# Mutating a minibinder against a Gulbenkiania DUF4242 protein

Target, a DUF4242 domain-containing protein from Gulbenkiania: MPLTLYVYFKLDETEPALIGSLADLTVAMQEDLAGSATCTRQALLRRRDDALTWMEIYEGIVDAEQFRSVLAEARSRYGLDRFGLIRHEEWFQPL

Starting minibinder, 85 residues: GFTREEMARLAPKVFNDRDFEIVGIMFFVLQVKIELAYRKMLRRGATGEARREFEEFVEEETRRFFDEVERLIREAMERKRREGQ

Computed backbone of the complex, before any changes:
Amino acid sequence: MPLTLYVYFKLDETEPALIGSLADLTVAMQEDLAGSATCTRQALLRRRDDALTWMEIYEGIVDAEQFRSVLAEARSRYGLDRFGLIRHEEWFQPL
Amino acid sequence: GFTREEMARLAPKVFNDRDFEIVGIMFFVLQVKIELAYRKMLRRGATGEARREFEEFVEEETRRFFDEVERLIREAMERKRREGQ
């Protein structure tokens, strides 16, 4: 049964170069995850009325604990831990 | 604009601790981007096209990095000028 993970956080960083770097690295990580087939779809979104609230979406997940571990390792590999984000995770399954 | 050598000489004269921190993170990110792009080139079989795209990516990202360092230097110089008033 495929799971969906929503990850959202609010940026407190205002330096444009660092914000752009965060976006570039996150997208690069998501492309790598898609290539490894650990999820079937991914996206990076920004809240329409609050440019500092971002959301990552991961769909088609088979094993939540495996994916959480894979995602944590990917974040480290892509240097994302340096940004100090407080991420909120919400897991969904089909009705 | 500034040459890279001029930036190396100017930055220590005008940067505060926050400016150094920003550049340090930007440089770390540049190194990560290059490493990831290199691995991507290898996964594509290191063909002539894949290698050319990697080289263009590195060149463009390095240019962007130094453009941002120049921006930070100019902002730091303006900050010091305002503080001298």

The site on the target is largely helical. It combines nonpolar and aromatic side chains (Ala17, Leu18, Leu25, Ala28, Tyr78, Phe83) with acidic ones (Glu13, Glu15, Asp24, Glu31, Asp32) and the basic Arg77 and Arg82. The starting binder lays its helix 2 along this surface, while helix 3 approaches the target's Glu15 and Ala17.

All structures and binding outcomes here are computed predictions, and none has been measured. Each round mutates the parent, the best binder so far, and is compared with it.

## Round 1: I25V, E59R, R64K, L72H

Binder Ile25, in helix 2, packs against target Leu18 and Arg82. In helix 3, Glu59 and Arg64 have no lasting contact with the target, and Leu72 grazes its Glu15.

Computed binding goes up, and this variant becomes the parent. Val25 keeps the same partners, His72 brushes target Glu15 and Ala17, and positions 59 and 64 stay out of contact. The pose shifts, moving binder Phe28 off target Arg82 and onto Leu25 and Tyr78. That reseating may explain the gain, though no single mutation can be credited.

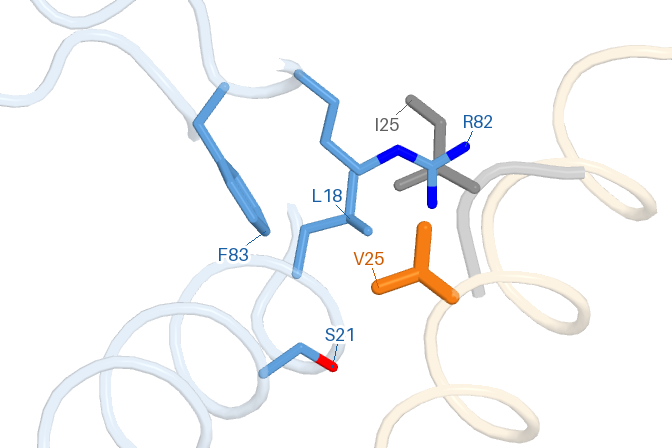
I25V beside target Leu18, Ser21, Arg82 and Phe83, with the old side chain gray, the new one orange and target residues blue. In every panel, a dashed line is a polar contact in that particular model; the text counts only contacts that most of the models share.

## Round 2: I22E, M26F, L36V, R39Q

These mutations all lie in helix 2. Ile22 rests on target Glu15 and Leu18, Met26 on Ala17 and Leu36 on Ala28, while Arg39 forms a salt bridge with target Asp32.

The result is a large predicted loss, and the parent stays. No reliable pose emerges. A carboxylate at 22 would replace nonpolar packing with a like charge beside target Glu15, one plausible cause among several.

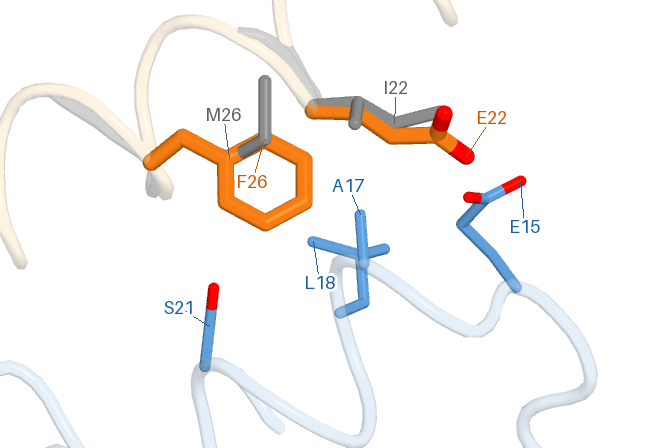
I22E and M26F, overlaid on the parent's pose, near target Glu15, Ala17, Leu18 and Ser21.

## Round 3: I22N, M26F, F28L, R39I

Binder Ile22 and Met26 cover target Glu15, Leu18 and Ala17. Phe28 lies against target Leu25, Tyr78 and Gly79, and Arg39 pairs with target Asp32.

Computed binding falls sharply, so the set is dropped. The variant cannot be placed with confidence. Polar Asn22 and smaller Leu28 could both weaken nonpolar packing. M26F is shared with the previous round, but its own effect is not isolated.

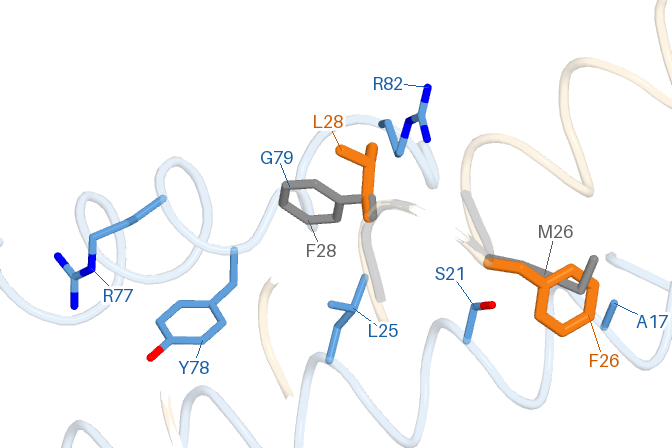
F28L and M26F on the parent's pose, with target Ala17, Leu25, Tyr78 and Arg82 among the neighbors.

## Round 4: R18W, I22T, V25I, K33Q

Binder Arg18 and Lys33 form salt bridges with target Glu13 and Asp24, respectively. Between them, Ile22 contacts target Glu15 and Leu18, and Val25 contacts Leu18 and Arg82.

A large predicted loss leaves the parent in place. The docking is uncertain, perhaps because both salt bridges are removed as position 22 becomes more polar. Ile25 was compatible with the starting pose, making it a less likely culprit.

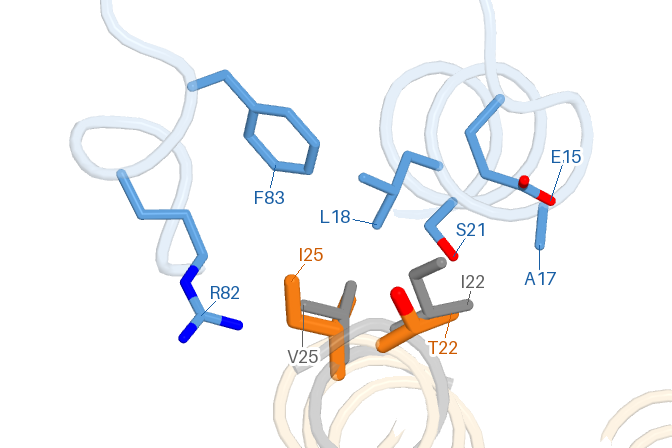
V25I and I22T, superimposed on the parent's pose, near target Glu15, Leu18, Arg82 and Phe83.

## Round 5: R18E, L36A

Binder Arg18 pairs with target Glu13. Further along helix 2, Leu36 packs against target Ala28.

Computed binding drops steeply, and neither mutation is kept. Again there is no dependable pose. Glu18 would turn attraction to target Glu13 into repulsion, and Ala36 would offer less packing surface. Either or both could be responsible.

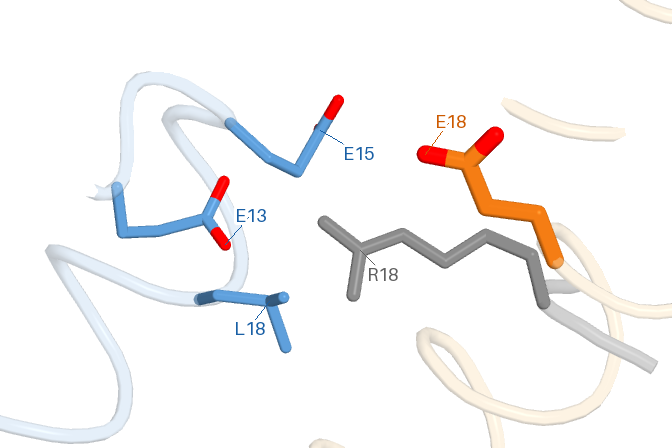
R18E with target Glu13, Glu15 and Leu18.

## Round 6: L36R

Binder Leu36 sits against target Ala28, about a helical turn from the target's Glu31 and Asp32.

This mutation brings a predicted gain and joins the parent. Arg36 still packs against target Ala28, and adds salt bridges to Glu31 and Asp32 and hydrogen bonds to Tyr78 and the Ala28 backbone. Arginine probably fits because its hydrocarbon stem stands in for leucine while its guanidinium tip reaches the polar groups beyond.

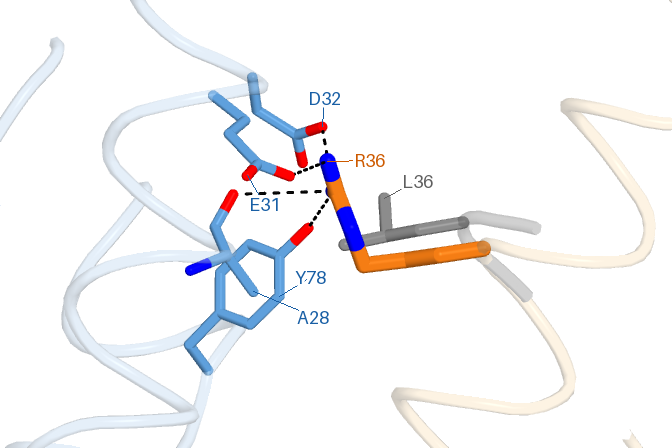
L36R among target Ala28, Glu31, Asp32 and Tyr78.

## Round 7: F28M

The ring of binder Phe28, midway along helix 2, lies against target Leu25, Tyr78 and Gly79.

Computed binding goes down a long way, and Phe28 stays. Met28 touches target Gly79 and Arg82 but gives up Leu25 and Tyr78. Being nonpolar seems insufficient here: a flexible chain apparently cannot replace the broad, rigid ring.

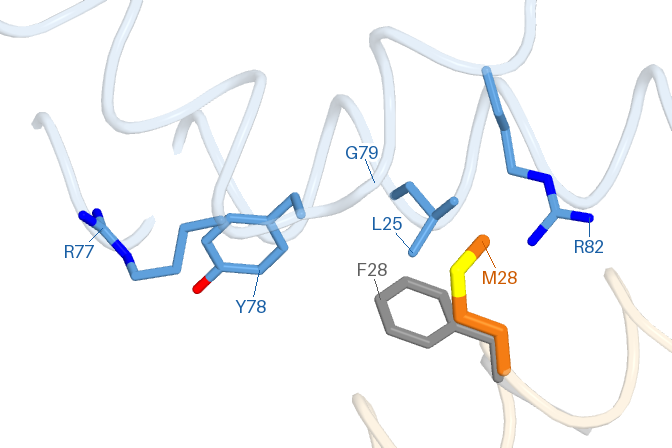
F28M beside target Leu25, Arg77, Tyr78, Gly79 and Arg82.

## Round 8: R36Y

Binder Arg36 holds salt bridges to target Glu31 and Asp32, along with hydrogen bonds to Tyr78 and the Ala28 backbone.

The predicted loss is large, so the parent keeps arginine. Tyr36 only skims target Glu31 and Tyr78. A neutral ring cannot form the salt bridges, and a new contact between binder Val25 and target Phe83 does not appear to compensate.

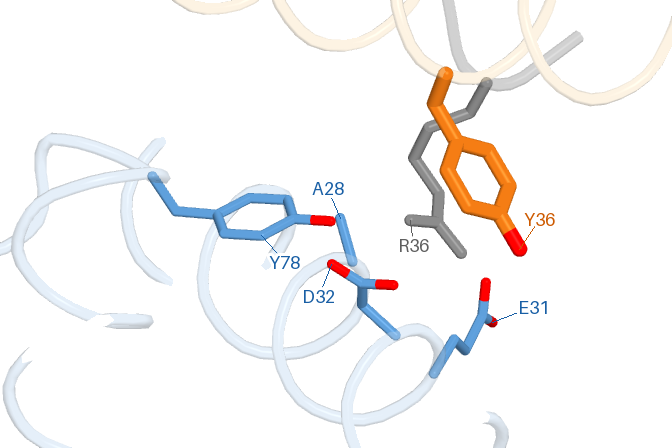
R36Y with target Ala28, Glu31, Asp32 and Tyr78.

## Round 9: R36S

Serine replaces binder Arg36, whose long side chain runs over target Ala28 to meet Glu31, Asp32 and Tyr78.

Computed binding goes down, though less than with tyrosine, and the parent is unchanged. Ser36 makes no stable target contact, presumably being too short. The milder loss may mean that an empty space is easier to accommodate than a poorly matched ring.

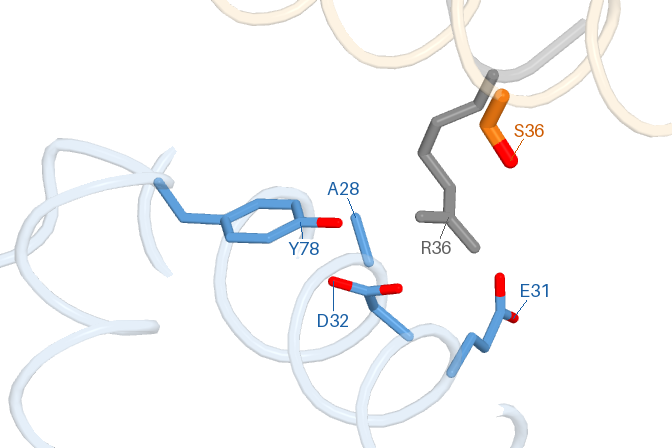
R36S and the target's Ala28, Glu31, Asp32 and Tyr78.

## Round 10: M26L, V32I, K33N, R39M

Binder Met26 touches target Ala17, Val32 packs against target Leu25 and Tyr78, and Lys33 pairs with target Asp24. Arg39 now only brushes target Asp32 and Tyr78.

The set is discarded after a large predicted loss. Leu26 and Ile32 retain their predecessors' partners, whereas Asn33 and Met39 have no steady ones. The missing salt bridge to target Asp24 is the most visible explanation, though it is not tested alone.

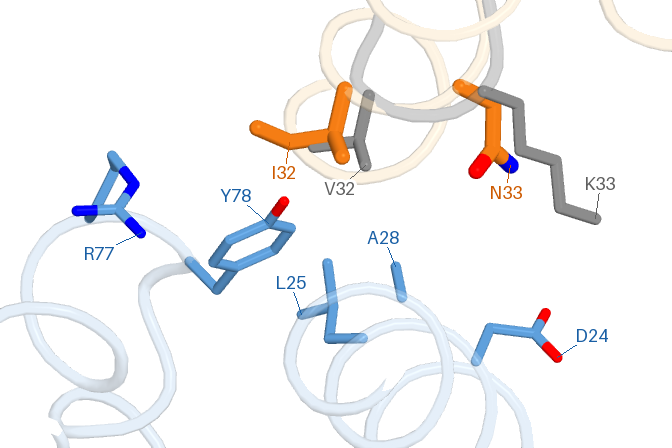
V32I and K33N near target Asp24, Leu25, Ala28, Arg77 and Tyr78.

## Round 11: R36E, R39Q

Both binder arginines face the region around target Asp32 and Tyr78. Arg36 bonds to these residues and to target Glu31, while Arg39 makes only glancing contact.

Computed binding is far lower, and the parent stands. Glu36 puts a negative charge near target Glu31, and Gln39 is out of contact. The charge reversal probably dominates, since other replacements of Arg36 also bring predicted losses.

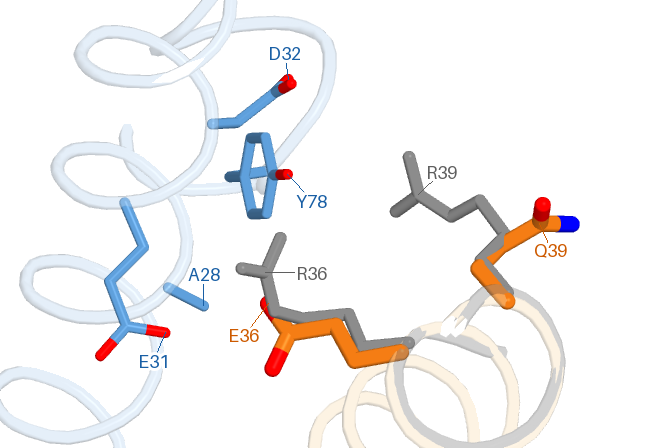
R36E and R39Q facing target Ala28, Glu31, Asp32 and Tyr78.

## Round 12: V25Q

In the current parent, binder Val25 packs against target Leu18, making a small nonpolar contact in helix 2.

A large predicted loss follows, and valine remains. Gln25 still touches target Leu18 and also reaches Phe83, so a lost contact is not the explanation. More likely, its amide gives up water in a nonpolar setting without gaining a hydrogen bond to the target.

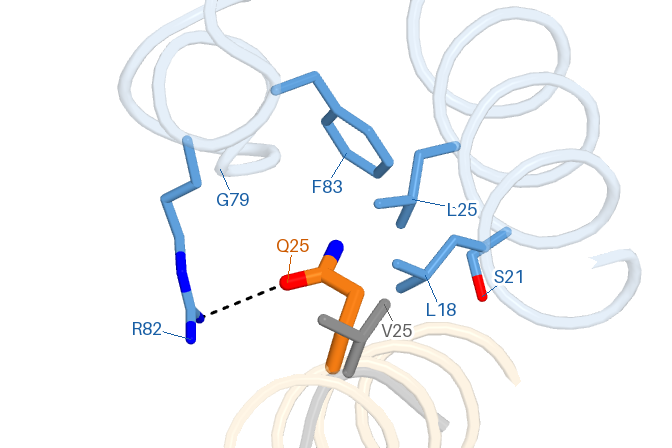
V25Q amid target residues including Leu18, Leu25, Arg82 and Phe83.

## Round 13: V25L, R36F, R39Y, H72Y

Binder Val25 contacts target Leu18, and Arg36 bonds with target Ala28, Glu31, Asp32 and Tyr78. Arg39 lightly touches target Asp32 and Tyr78, as His72 in helix 3 does Glu15.

Computed binding declines heavily, and nothing carries forward. Leu25 packs against target Leu18, Arg82 and Phe83, Phe36 against Arg77 and Tyr78, and Tyr72 hydrogen-bonds to Glu15. Tyr39 finds no partner. Losing the Arg36 network probably outweighs the new contacts.

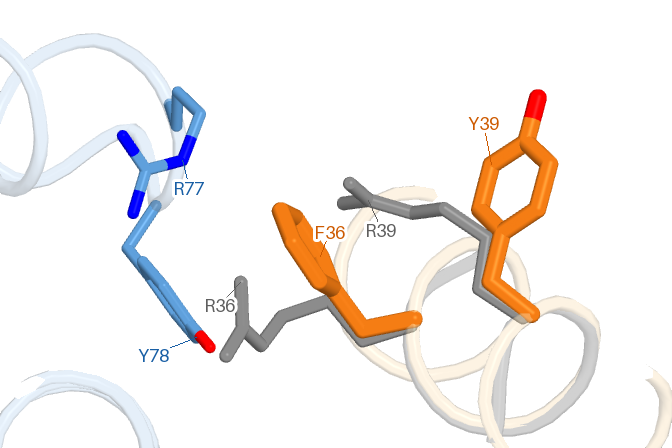
R36F and R39Y near target Arg77 and Tyr78, with the parent overlaid on the new pose.

## Round 14: V32W, H72R

Binder Val32 nestles against target Leu25 and Tyr78. His72 sits at the edge of the interface, just reaching target Glu15.

The pair gives a large predicted loss and is set aside. With no trustworthy pose, the cause is uncertain. An indole may be too bulky for the space valine fills, which seems likelier than harm from an arginine near acidic target Glu15.

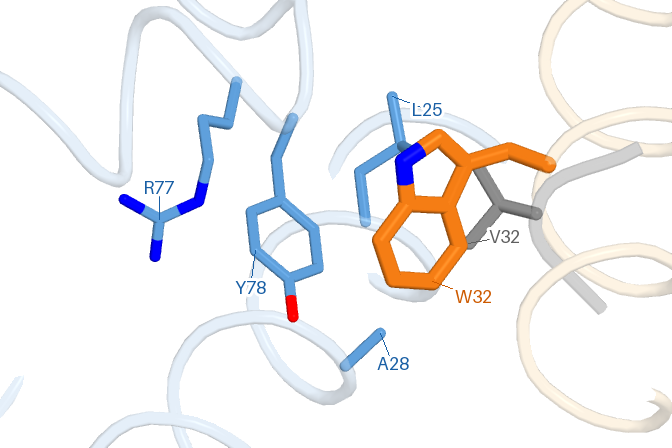
V32W with target Leu25, Ala28, Arg77 and Tyr78.

## Round 15: F28I, V29G, V32D, R36K

Binder Phe28, Val29 and Val32 all pack against target Leu25. Phe28 and Val32 also meet target Tyr78, and Arg36 pairs with target Glu31 and Asp32.

Computed binding plunges, and the parent is retained. No convincing complex is predicted. Glycine removes a side chain and may loosen the helix, while aspartate brings charge into the nonpolar center. With so much changed, the round says little about lysine at 36.

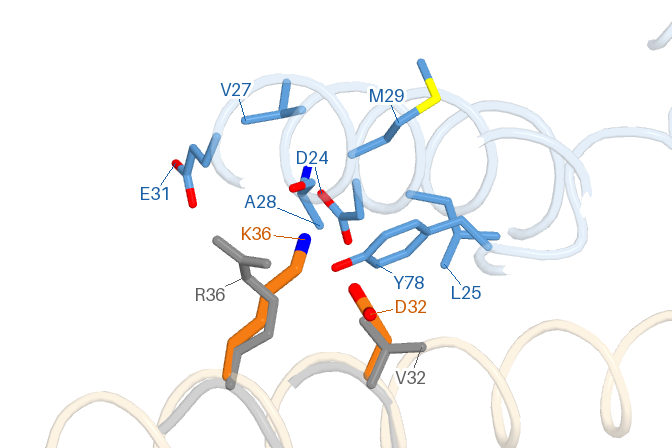
R36K and V32D, laid onto the parent's pose, near target Leu25, Ala28, Glu31 and Tyr78.

## Round 16: F28R

Arginine takes the place of binder Phe28, which rests on target Leu25, Tyr78 and Gly79.

The outcome is a large predicted loss, so phenylalanine is kept. Arg28 hydrogen-bonds to the backbone of target Arg77 but loses the ring's packing. As with methionine, a flexible chain seems a poor substitute for the ring against target Leu25 and Tyr78.

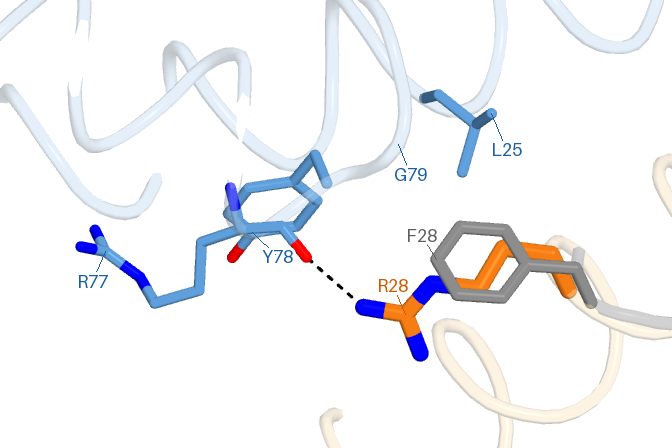
F28R beside target Leu25, Arg77, Tyr78 and Gly79.

## Round 17: E21D, H72I

Binder Glu21, in helix 2, has no consistent target contact. His72, in helix 3, grazes target Glu15.

Computed binding goes up, and both mutations are kept. Asp21 forms a salt bridge with target Arg82, and Ile72 lightly touches target Ala17. The shorter acid may hold its charge in a better position, although the mutations are not tested separately. The gain comes despite binder Glu68 and Glu75 now lying near target Glu15.

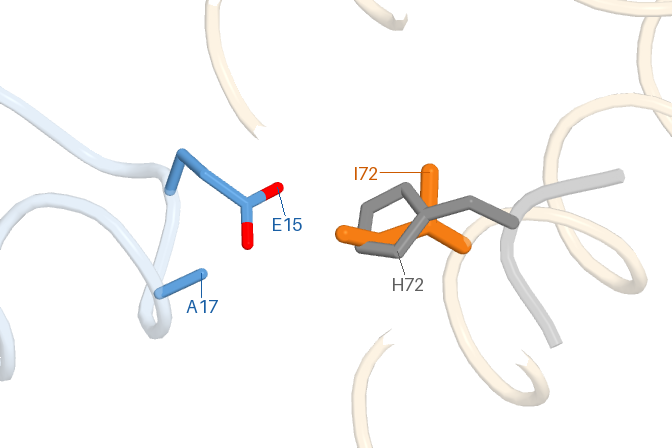
H72I next to target Glu15 and Ala17.

## The final design

The round 17 variant is the best overall: GFTREEMARLAPKVFNDRDFDIVGVMFFVLQVKIERAYRKMLRRGATGEARREFEEFVREETRKFFDEVERIIREAMERKRREGQ

It differs from the start by E21D, I25V, L36R, E59R, R64K and L72I. Its modelled interface is confident, and its predicted binding is far better than the starting design's.

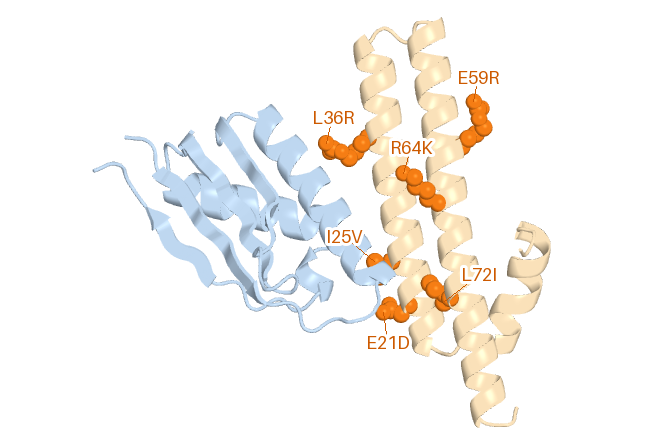
The final complex, with the target pale blue, the binder pale orange and side chains that differ from the start as orange spheres.

## What this target wants from a binder

The predictions favor a helix with a nonpolar center and matched charges around it. Binder Phe28, Val29 and Val32 cover target Leu25 and Tyr78, while Ile22, Val25 and Met26 cover the region around target Ala17 and Leu18. Single mutations support an aromatic ring at 28 and a nonpolar side chain at 25.

Among the charges, binder Arg36 has the clearest support, combining packing, hydrogen bonds and salt bridges to target Glu31 and Asp32. The favored design also pairs binder Arg18 with target Glu13, Asp21 with Arg82, Lys33 with Asp24 and Arg71 with Glu15, though none of these is tested alone.

The predictions disfavor methionine or arginine at 28, glutamine at 25, and tyrosine or serine at 36. Combined mutations also argue, less firmly, against acids at 18 or 36, polar residues at 22, a short neutral residue at 33, and bulk or charge at 32.